Side-chain swaps in a minibinder against a DinB family protein

The target was a DinB family protein from Bacillaceae.

Target sequence: MDRAVWKLAEDVRGYTLDILDSIPEELTDVVPEGFNNSVRWNAGHILLDQYLWFYHKIDDSMPLAEIAPFFSYGSSPRDWTEDNQPPSIGEIKRLLKEQIPFLKETFAARFDERLNEESEHGIRTIGDVIPRTIYHEGLHTGTLISLRKKLLDQ

Starting binder sequence: MISLEDLIKILEESNSEYSKKIKKSLSFALKNLKNAKTEEEKQQEKDIAESLVRKLLKENGLEDDEEEIKKIAKKILEEMLEELEKEN

The predicted pose of the binder on its target:
């Protein structure tokens, strides 16, 4: 088991949650000028991408697949309607807090398991997925920092 | 042996609360695919749609073998994508 990679995933998730906690809830659905998506969308996208990488490539029991279309690259918060809304920002934060411990428990002994298909970057095993998802989370954490700055006009 | 056409019909006719939720989400995923721009973005949308088809197959008890579920779900998704192209 690679303790270093799980510790980094936990640290990065902690930072993501700290950023989200610093943004007033009433601003999390605002899409400011110059941005494509909202705080809630970015938080959900981190959640979705993590599960999709772990489960779609190796297992078809993906948690939360039903809410995934709210947060995919082709989606937009502009398309969320009164009758078809994603989870609240509070629920997304709770799910994000629970996700890394759940994945660690589920996949800790399975690092050498092969994915059903290789990615274009040569990612072949469950152990290879974790660093990729940390990188992806970092990209969206950067977007969240920029969103916070714009939304707070500071 | 159930044909692909019969499988699609069974899934379209499924009416459990969970099946309805999955089908609503699947329609949303297919709509998102039209908005995806890069091959990576399109692949994410297809992966989501395929995951939803897999769940629908399992919910309806149509296959228990994971490798067969994946193969069937890909074929069903290909058929759905072809139908969407005809609507344009």
């Amino acid at each position: 088991m690679d303790r270093a990679v799980w510790k980094l995933a936990e640290d990065v998730r902690g930072y993501t949650l700290d950023i989200l906690d610093s943004i007033p809830e009433e601003l999390t659905d605002v899409v400011p000028e110059g941005f494509n998506n909202s705080v809630r969308w970015n938080a959900g996208h981190i959640l979705l991408d993590q599960y999709l990488w772990f489960y779609h490539k190796i297992d078809d029991s993906m948690p939360l697949a039903e809410i995934a279309p709210f947060f995919s690259y082709g989606s937009s918060p502009r398309d969320w309607t009164e009758d078809n809304q994603p989870p609240s920002i509070g629920e997304i934060k709770r799910l994000l807090k629970e996700q890394i411990p759940f994945l660690k428990e589920t996949f800790a002994a399975r690092f050498d398991e092969r994915l059903n298909e290789e990615s274009e970057h040569g990612i072949r095993t469950i152990g290879d997925v974790i660093p990729r998802t940390i990188y992806h989370e970092g990209l969206h954490t950067g977007t969240l920092i920029s969103l916070r700055k714009k939304l707070l006009d500071q | 042996m159930i044909s692909l056409e019969d499988l699609i019909k069974i899934l379209e006719e499924s009416n459990s609360e969970y099946s309805k939720k999955i089908k609503k989400s699947l329609s949303f995923a297919l709509k998102n695919l039209k908005n995806a721009k890069t091959e990576e973005e399109k692949q994410q949308e297809k992966d989501i749609a395929e995951s939803l088809v897999r769940k629908l197959l399992k919910e309806n008890g149509l296959e228990d073998d994971e490798e067969e579920i994946k193969k069937i779900a890909k074929k069903i998704l290909e058929e759905m994508l072809e139908e969407l192209e005809k609507e344009n």

Every structure and binding effect described here was predicted by computation, and none was measured.

1. The first round swapped E to D at position 40 and E to M at 41 in the starting binder, the initial template. E40 had formed a salt bridge with target R132, and E41 had rested against target Y73. The variant was flagged as probably looser in the prediction and was dropped. M41 still met Y73, but D40 lost the bridge and lay near target E120, where repulsion between acids may have contributed.

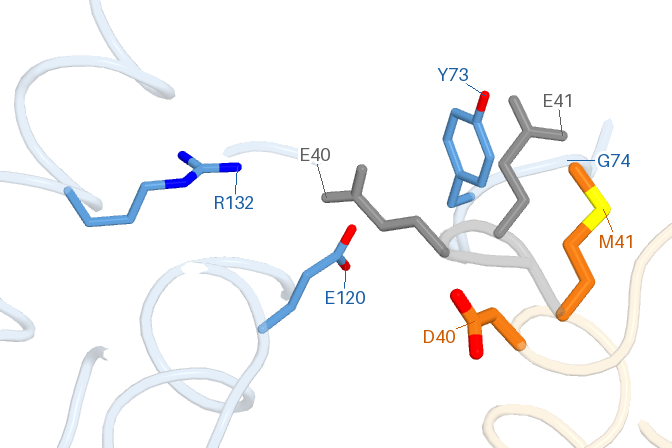
E to D at 40 and E to M at 41 near target Y73, E120 and R132, with old side chains gray, new ones orange and target residues blue. Dashes in these pictures mark polar contacts in a single prediction; the text counts only contacts that most of the models share.

2. This round swapped I to Y at position 48 and E to R at 66. I48 had nestled among target L48, L52, A68 and P69, while binder E66 had sat near target D59. With these swaps, the complex was predicted to be far less stable. The variant could not be placed reliably and was dropped. A bulky, polar-tipped ring may have suited that hydrophobic patch poorly.

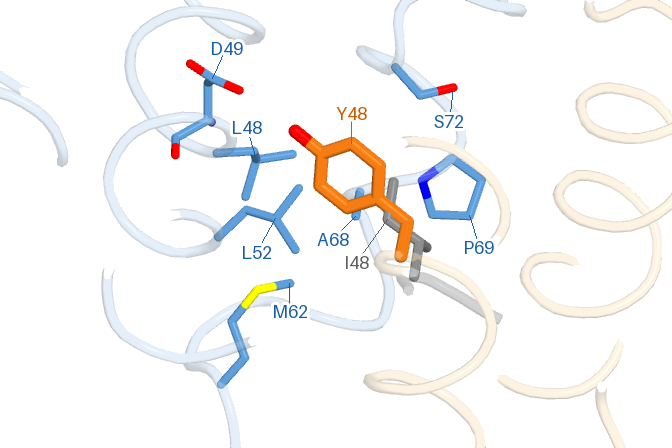
I to Y at 48 among target L48, L52, A68 and P69.

3. Next came E to K at position 45 and R to K at 54. E45 had hydrogen-bonded to target S72 and the backbone of Y73 and G74, and R54 had leaned on target D60. Once the binder took these on, its predicted engagement was severely impaired, so the template stayed. No dependable bound arrangement emerged. Lysine cannot accept hydrogen bonds as glutamate does, and its charge may have been unwelcome beside that loop.

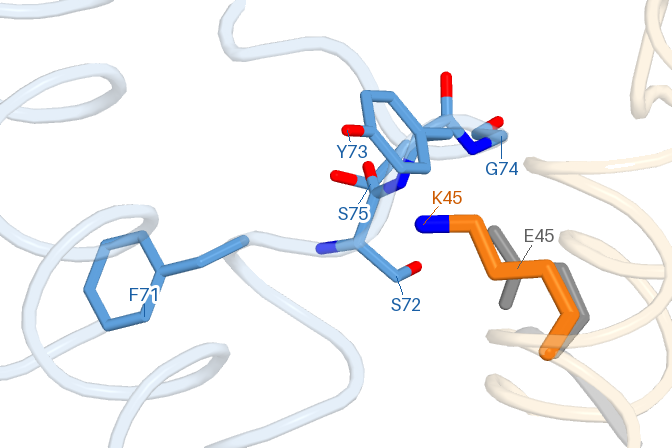
E to K at 45, overlaid on the template's pose, beside target S72, Y73 and G74.

4. R to K at position 54 was paired with K to R at 55. R54 had touched target D60, while K55 had met target A65 and hydrogen-bonded to the M62 backbone. The pair weakened predicted binding and was dropped. K54 formed a salt bridge with D60, and R55 bonded to the D60 and M62 backbones. These gains were perhaps outweighed by lost contacts, including that with A65 and those between binder N35 and target G74.

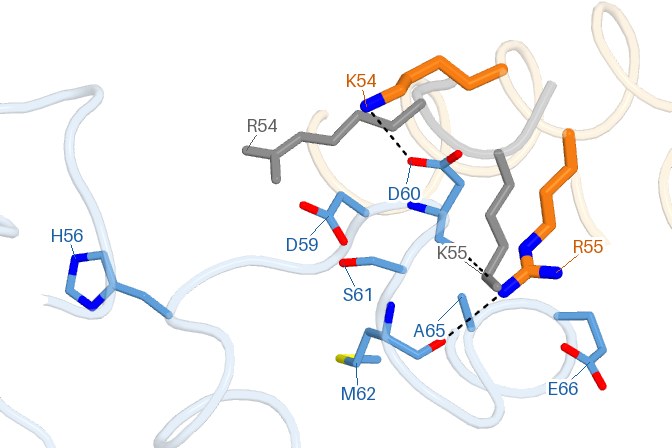
R to K at 54 and K to R at 55 near target D60, M62 and A65.

5. A variant with Q to L at position 44 and E to H at 45 was built from the template. Q44 had touched target L52 and Y73 and bonded to the Y73 backbone, while E45 had bonded along target S72 to G74. It was the weaker predicted binder and was set aside. L44 kept only contact with Y73, and H45 only a bond to its backbone, suggesting a poorer polar fit to the loop.

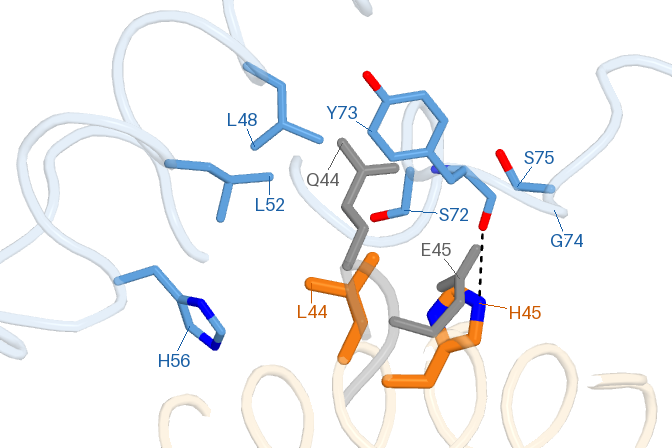
Q to L at 44 and E to H at 45 near target L52, S72, Y73 and G74.

6. The swaps were E to K at position 41, which had touched target Y73, and I to M at 48, which had occupied the hydrophobic patch around target L52 and P69. The prediction flagged this variant as probably far looser, and the template stood. With no trustworthy structure, the cause remained open: either the reversed charge or the loss of isoleucine's compact, branched shape could have mattered.

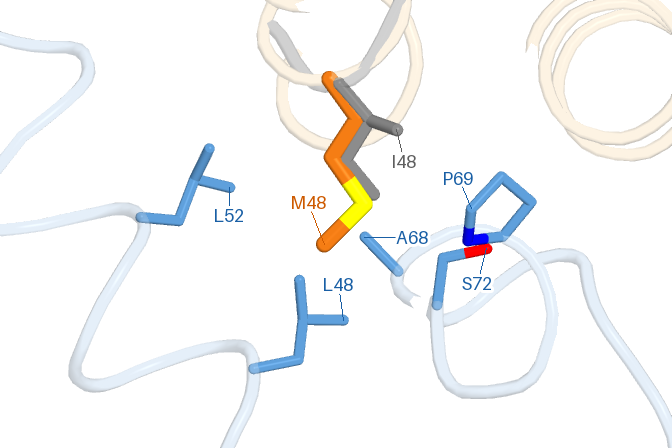
I to M at 48, overlaid on the template's pose, among target L48, L52, A68 and P69.

7. This round swapped E to A at position 45 and S to I at 51. E45 had bonded to the target's S72 to G74 loop, whereas S51 had only grazed target H56 and M62. With both swaps, the modelled complex was about as stable as before, and neither was kept. A45 made no lasting contact, but I51 settled against H56 and M62. Added nonpolar packing may have offset the missing hydrogen bonds.

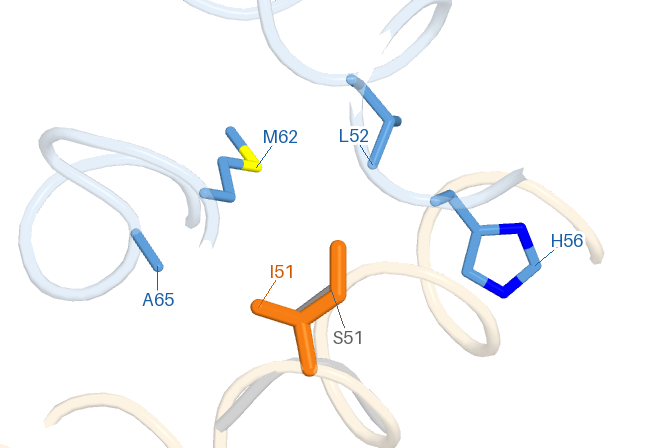
S to I at 51 near target H56 and M62.

8. Next were Q to R at position 44 and E to Q at 50. Q44 had contacted target L52 and Y73, and E50 target H56. When the binder took these on, its predicted engagement was roughly preserved, and the template stayed. R44 kept both neighbours, reached target W53 and formed a salt bridge with target E120, while Q50 let go of H56. Gains and losses plausibly cancelled.

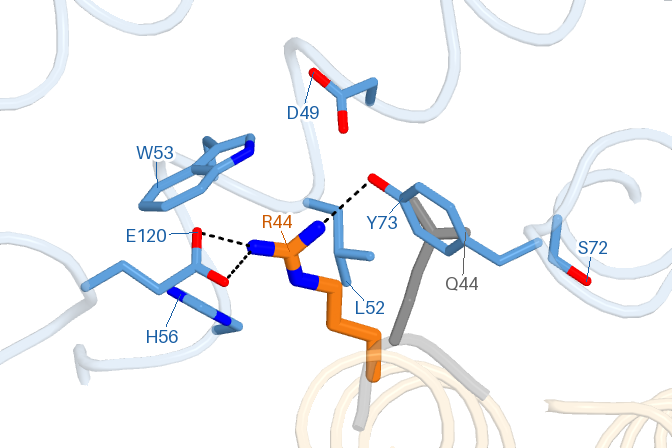
Q to R at 44 near target L52, W53, Y73 and E120.

9. S to A at position 25 was combined with S to I at 51. S25 had touched target E66 and bonded to its backbone, and S51 had brushed target H56 and M62. The pair strengthened predicted binding, and this variant became the template. A25 lay against target E66 and P69, and I51 against H56 and M62. Nonpolar groups probably covered these surfaces better than serine did, although neither swap was tested alone.

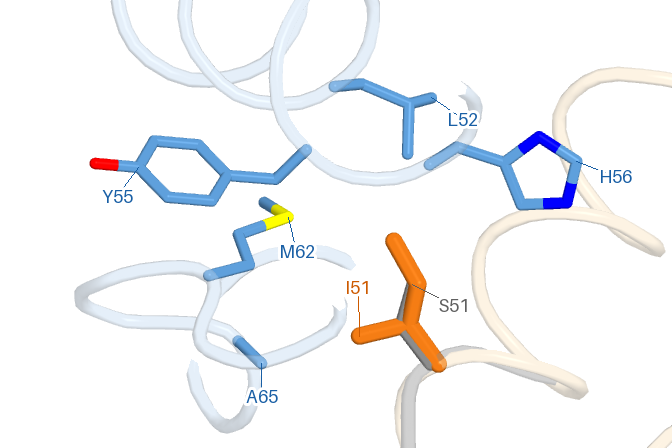
S to I at 51 among target L52, H56, M62 and A65.

10. A variant with R to K at position 54 and E to K at 78 was built from the new template. There, R54 had bonded to the backbone of target Y55, and E78 had lacked a steady partner. It was predicted to be neither clearly stronger nor weaker and was not kept. K54 rested on target D60 and K78 remained free, suggesting that either long, basic residue could serve at 54.

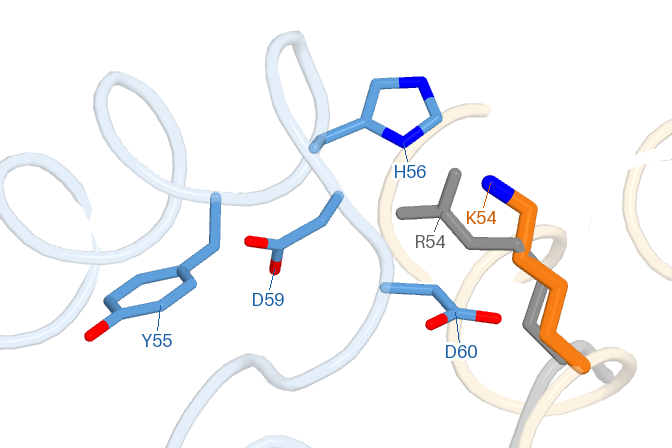
R to K at 54 near target Y55 and D60.

11. The swaps were N to E at position 32 and Q to N at 44. N32 had bonded to target S72 and the P69 backbone and touched G74 and S75; Q44 had spanned target L52 and Y73. The variant was flagged as probably far looser in the prediction and was dropped. Its placement was uncertain. Glutamate lacks the amide that can donate a bond to a backbone carbonyl, and a shortened residue 44 may have fallen short of the loop.

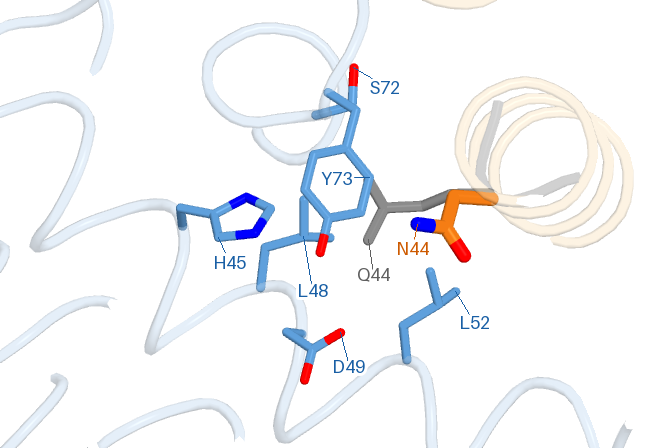
Q to N at 44, overlaid on the template's pose, near target L52 and Y73.

12. This round swapped K to Y at position 24 and I to F at 48. K24 had bonded to the backbone of target D83 and touched N84, while I48 had filled the hydrophobic patch. With these swaps, the complex was expected to be much less stable, so the template stood. Y24 found no steady partner. F48 kept target L52 and A68 but traded L48 and P69 for M62 and S72, as though the ring did not fit isoleucine's seat.

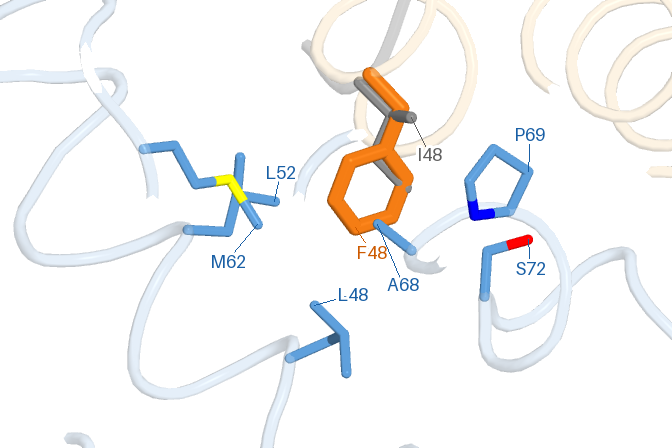
I to F at 48 among target L48, L52, M62, A68, P69 and S72.

13. Next came A to Q at position 36, in a binder loop, and R to N at 54. A36 had skimmed target G74, and R54 had bonded to the target Y55 backbone. Once the binder took these on, its predicted engagement was greatly impaired, and both were dropped. No reliable structure was available to explain why. Crowding at 36 and lost reach or charge at 54 were both possible.

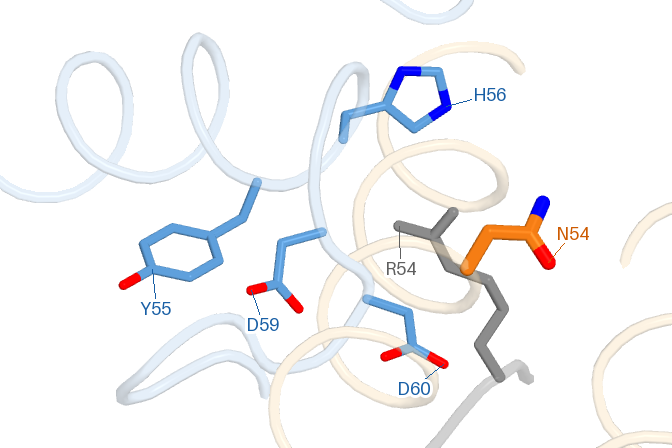
R to N at 54, overlaid on the template's pose, near target Y55 and D60.

14. K to D at position 24 was paired with E to I at 66. K24 had engaged target D83 and N84, while binder E66 had no persistent contact in this template. The pair left predicted binding essentially unchanged and was not kept. D24 disengaged, and I66 lay against target D59 and D60. Either the lysine's contacts were dispensable here or the new packing compensated for them.

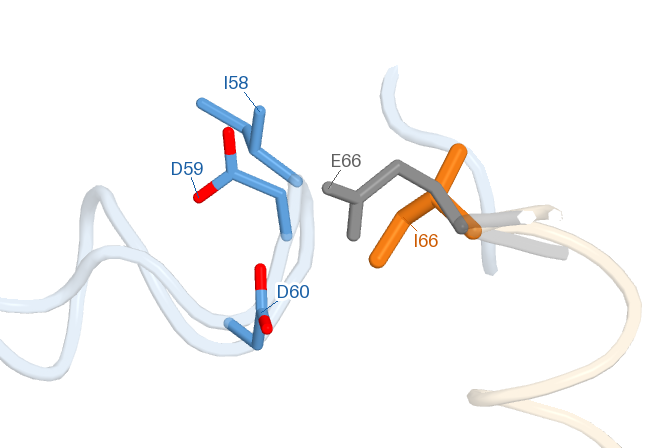
E to I at binder position 66 near target D59 and D60.

15. A variant with K to Y at position 24 and K to D at 74 was built from the template. K24 had held target D83 and N84, and K74 had only just reached target E117. It was the weaker predicted binder and was set aside. Y24 touched and bonded to N84 alone, D74 had no regular partner, and binder D47 lost its bond to target H56. Removing positive charges that faced acidic residues may have contributed.

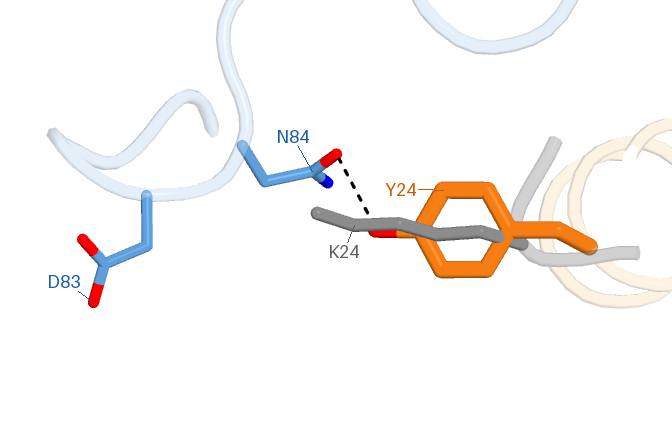
K to Y at 24 beside target D83 and N84.

16. The swaps were E to P at position 50 and I to T at 51. E50 had hydrogen-bonded to target H56, and I51 had covered target H56 and M62. The prediction flagged the variant as probably looser, and the template stayed. P50 lost contact, and T51 merely brushed target D60 and A65. Proline may have strained the binder's third helix, while the smaller, more polar threonine offered less packing surface.

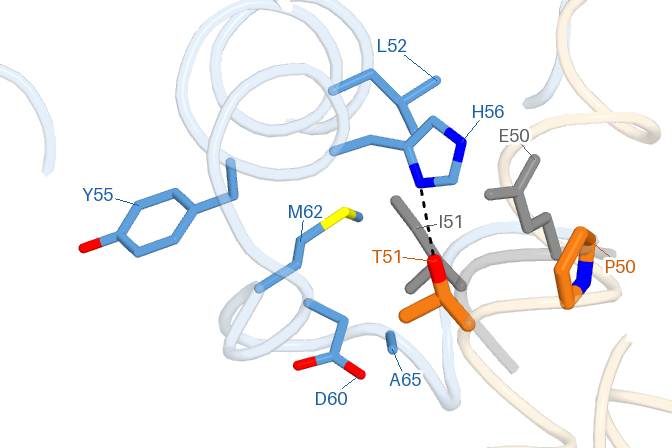
E to P at 50 and I to T at 51 near target H56, D60, M62 and A65.

17. This round swapped A to V at position 25 and F to L at 28. A25 had touched target E66 and P69, and F28 target P69 and F70. With both swaps, the complex was predicted to be more stable, and the variant became the template. V25 now met F70, L28 retained P69 and F70, and binder K24 gained a salt bridge with target D83. Enlarging one side chain while trimming its helical neighbour may have improved their joint fit.

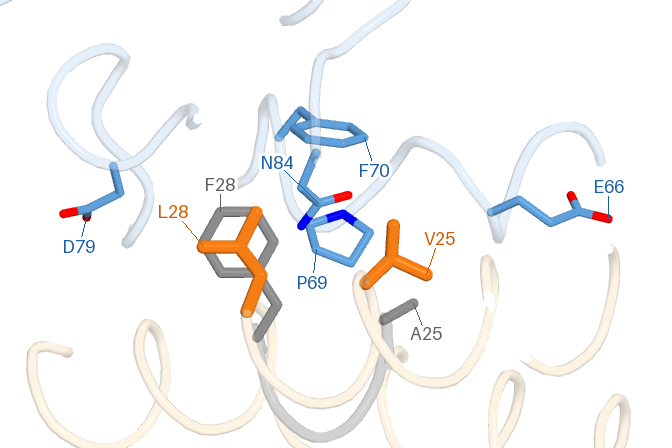
A to V at 25 and F to L at 28 near target E66, P69 and F70.

18. Next were K to S at position 24 and A to F at 29. K24 had formed a salt bridge and backbone bond with target D83 and touched N84, while A29 had sat against target P69. When the binder took these on, its predicted engagement was severely impaired, and both were dropped. S24 bonded to N84 but not D83, and both F29 and binder I48 were out of steady contact with P69. The ring may have been too large for a close approach there.

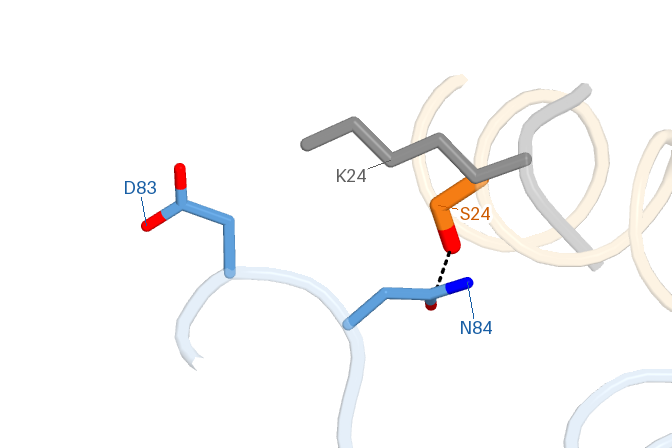
K to S at 24 beside target D83 and N84.

The best predicted design came from round 17. Relative to the start, it carried S to V at position 25, F to L at 28 and S to I at 51.

Final binder sequence: MISLEDLIKILEESNSEYSKKIKKVLSLALKNLKNAKTEEEKQQEKDIAEILVRKLLKENGLEDDEEEIKKIAKKILEEMLEELEKEN

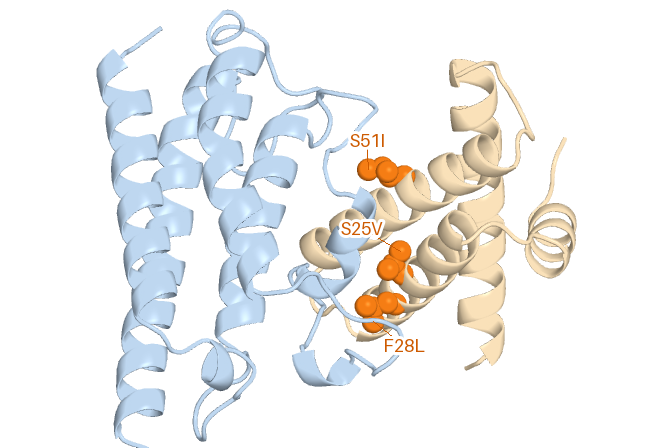
The whole final complex, with the target pale blue, the binder pale orange and side chains that differ from the start as orange spheres.

The predictions favored modest nonpolar side chains along the binder's second and third helices, although paired swaps left individual contributions uncertain. Valine at 25, leucine at 28 and alanine at 29 covered target P69 and F70. Isoleucine at 48 sat against target A68 and P69, and isoleucine at 51 against target M62.

Around this core, the favored design kept polar groups that matched the target's loops. Amides at 32 and 44 and glutamate at 45 hydrogen-bonded to the target stretch from P69 to G74. Arginine at 44 and alanine at 45 were each tolerated in one pairing, so those original side chains did not appear indispensable. Binder K24, K31, K55 and K70 met target D83, D79, E66 and D60, respectively, and position 54 appeared to accept arginine or lysine.

The predictions disfavored variants with an aromatic residue or methionine at 48, a bulky ring at 29, an acid at 32, lysine or histidine at 45, shorter side chains at 44, asparagine at 54, or proline at 50. New salt bridges did not guarantee a predicted gain. The gains came with small adjustments to nonpolar fit that left the bonds to the target's S72 to G74 loop largely in place.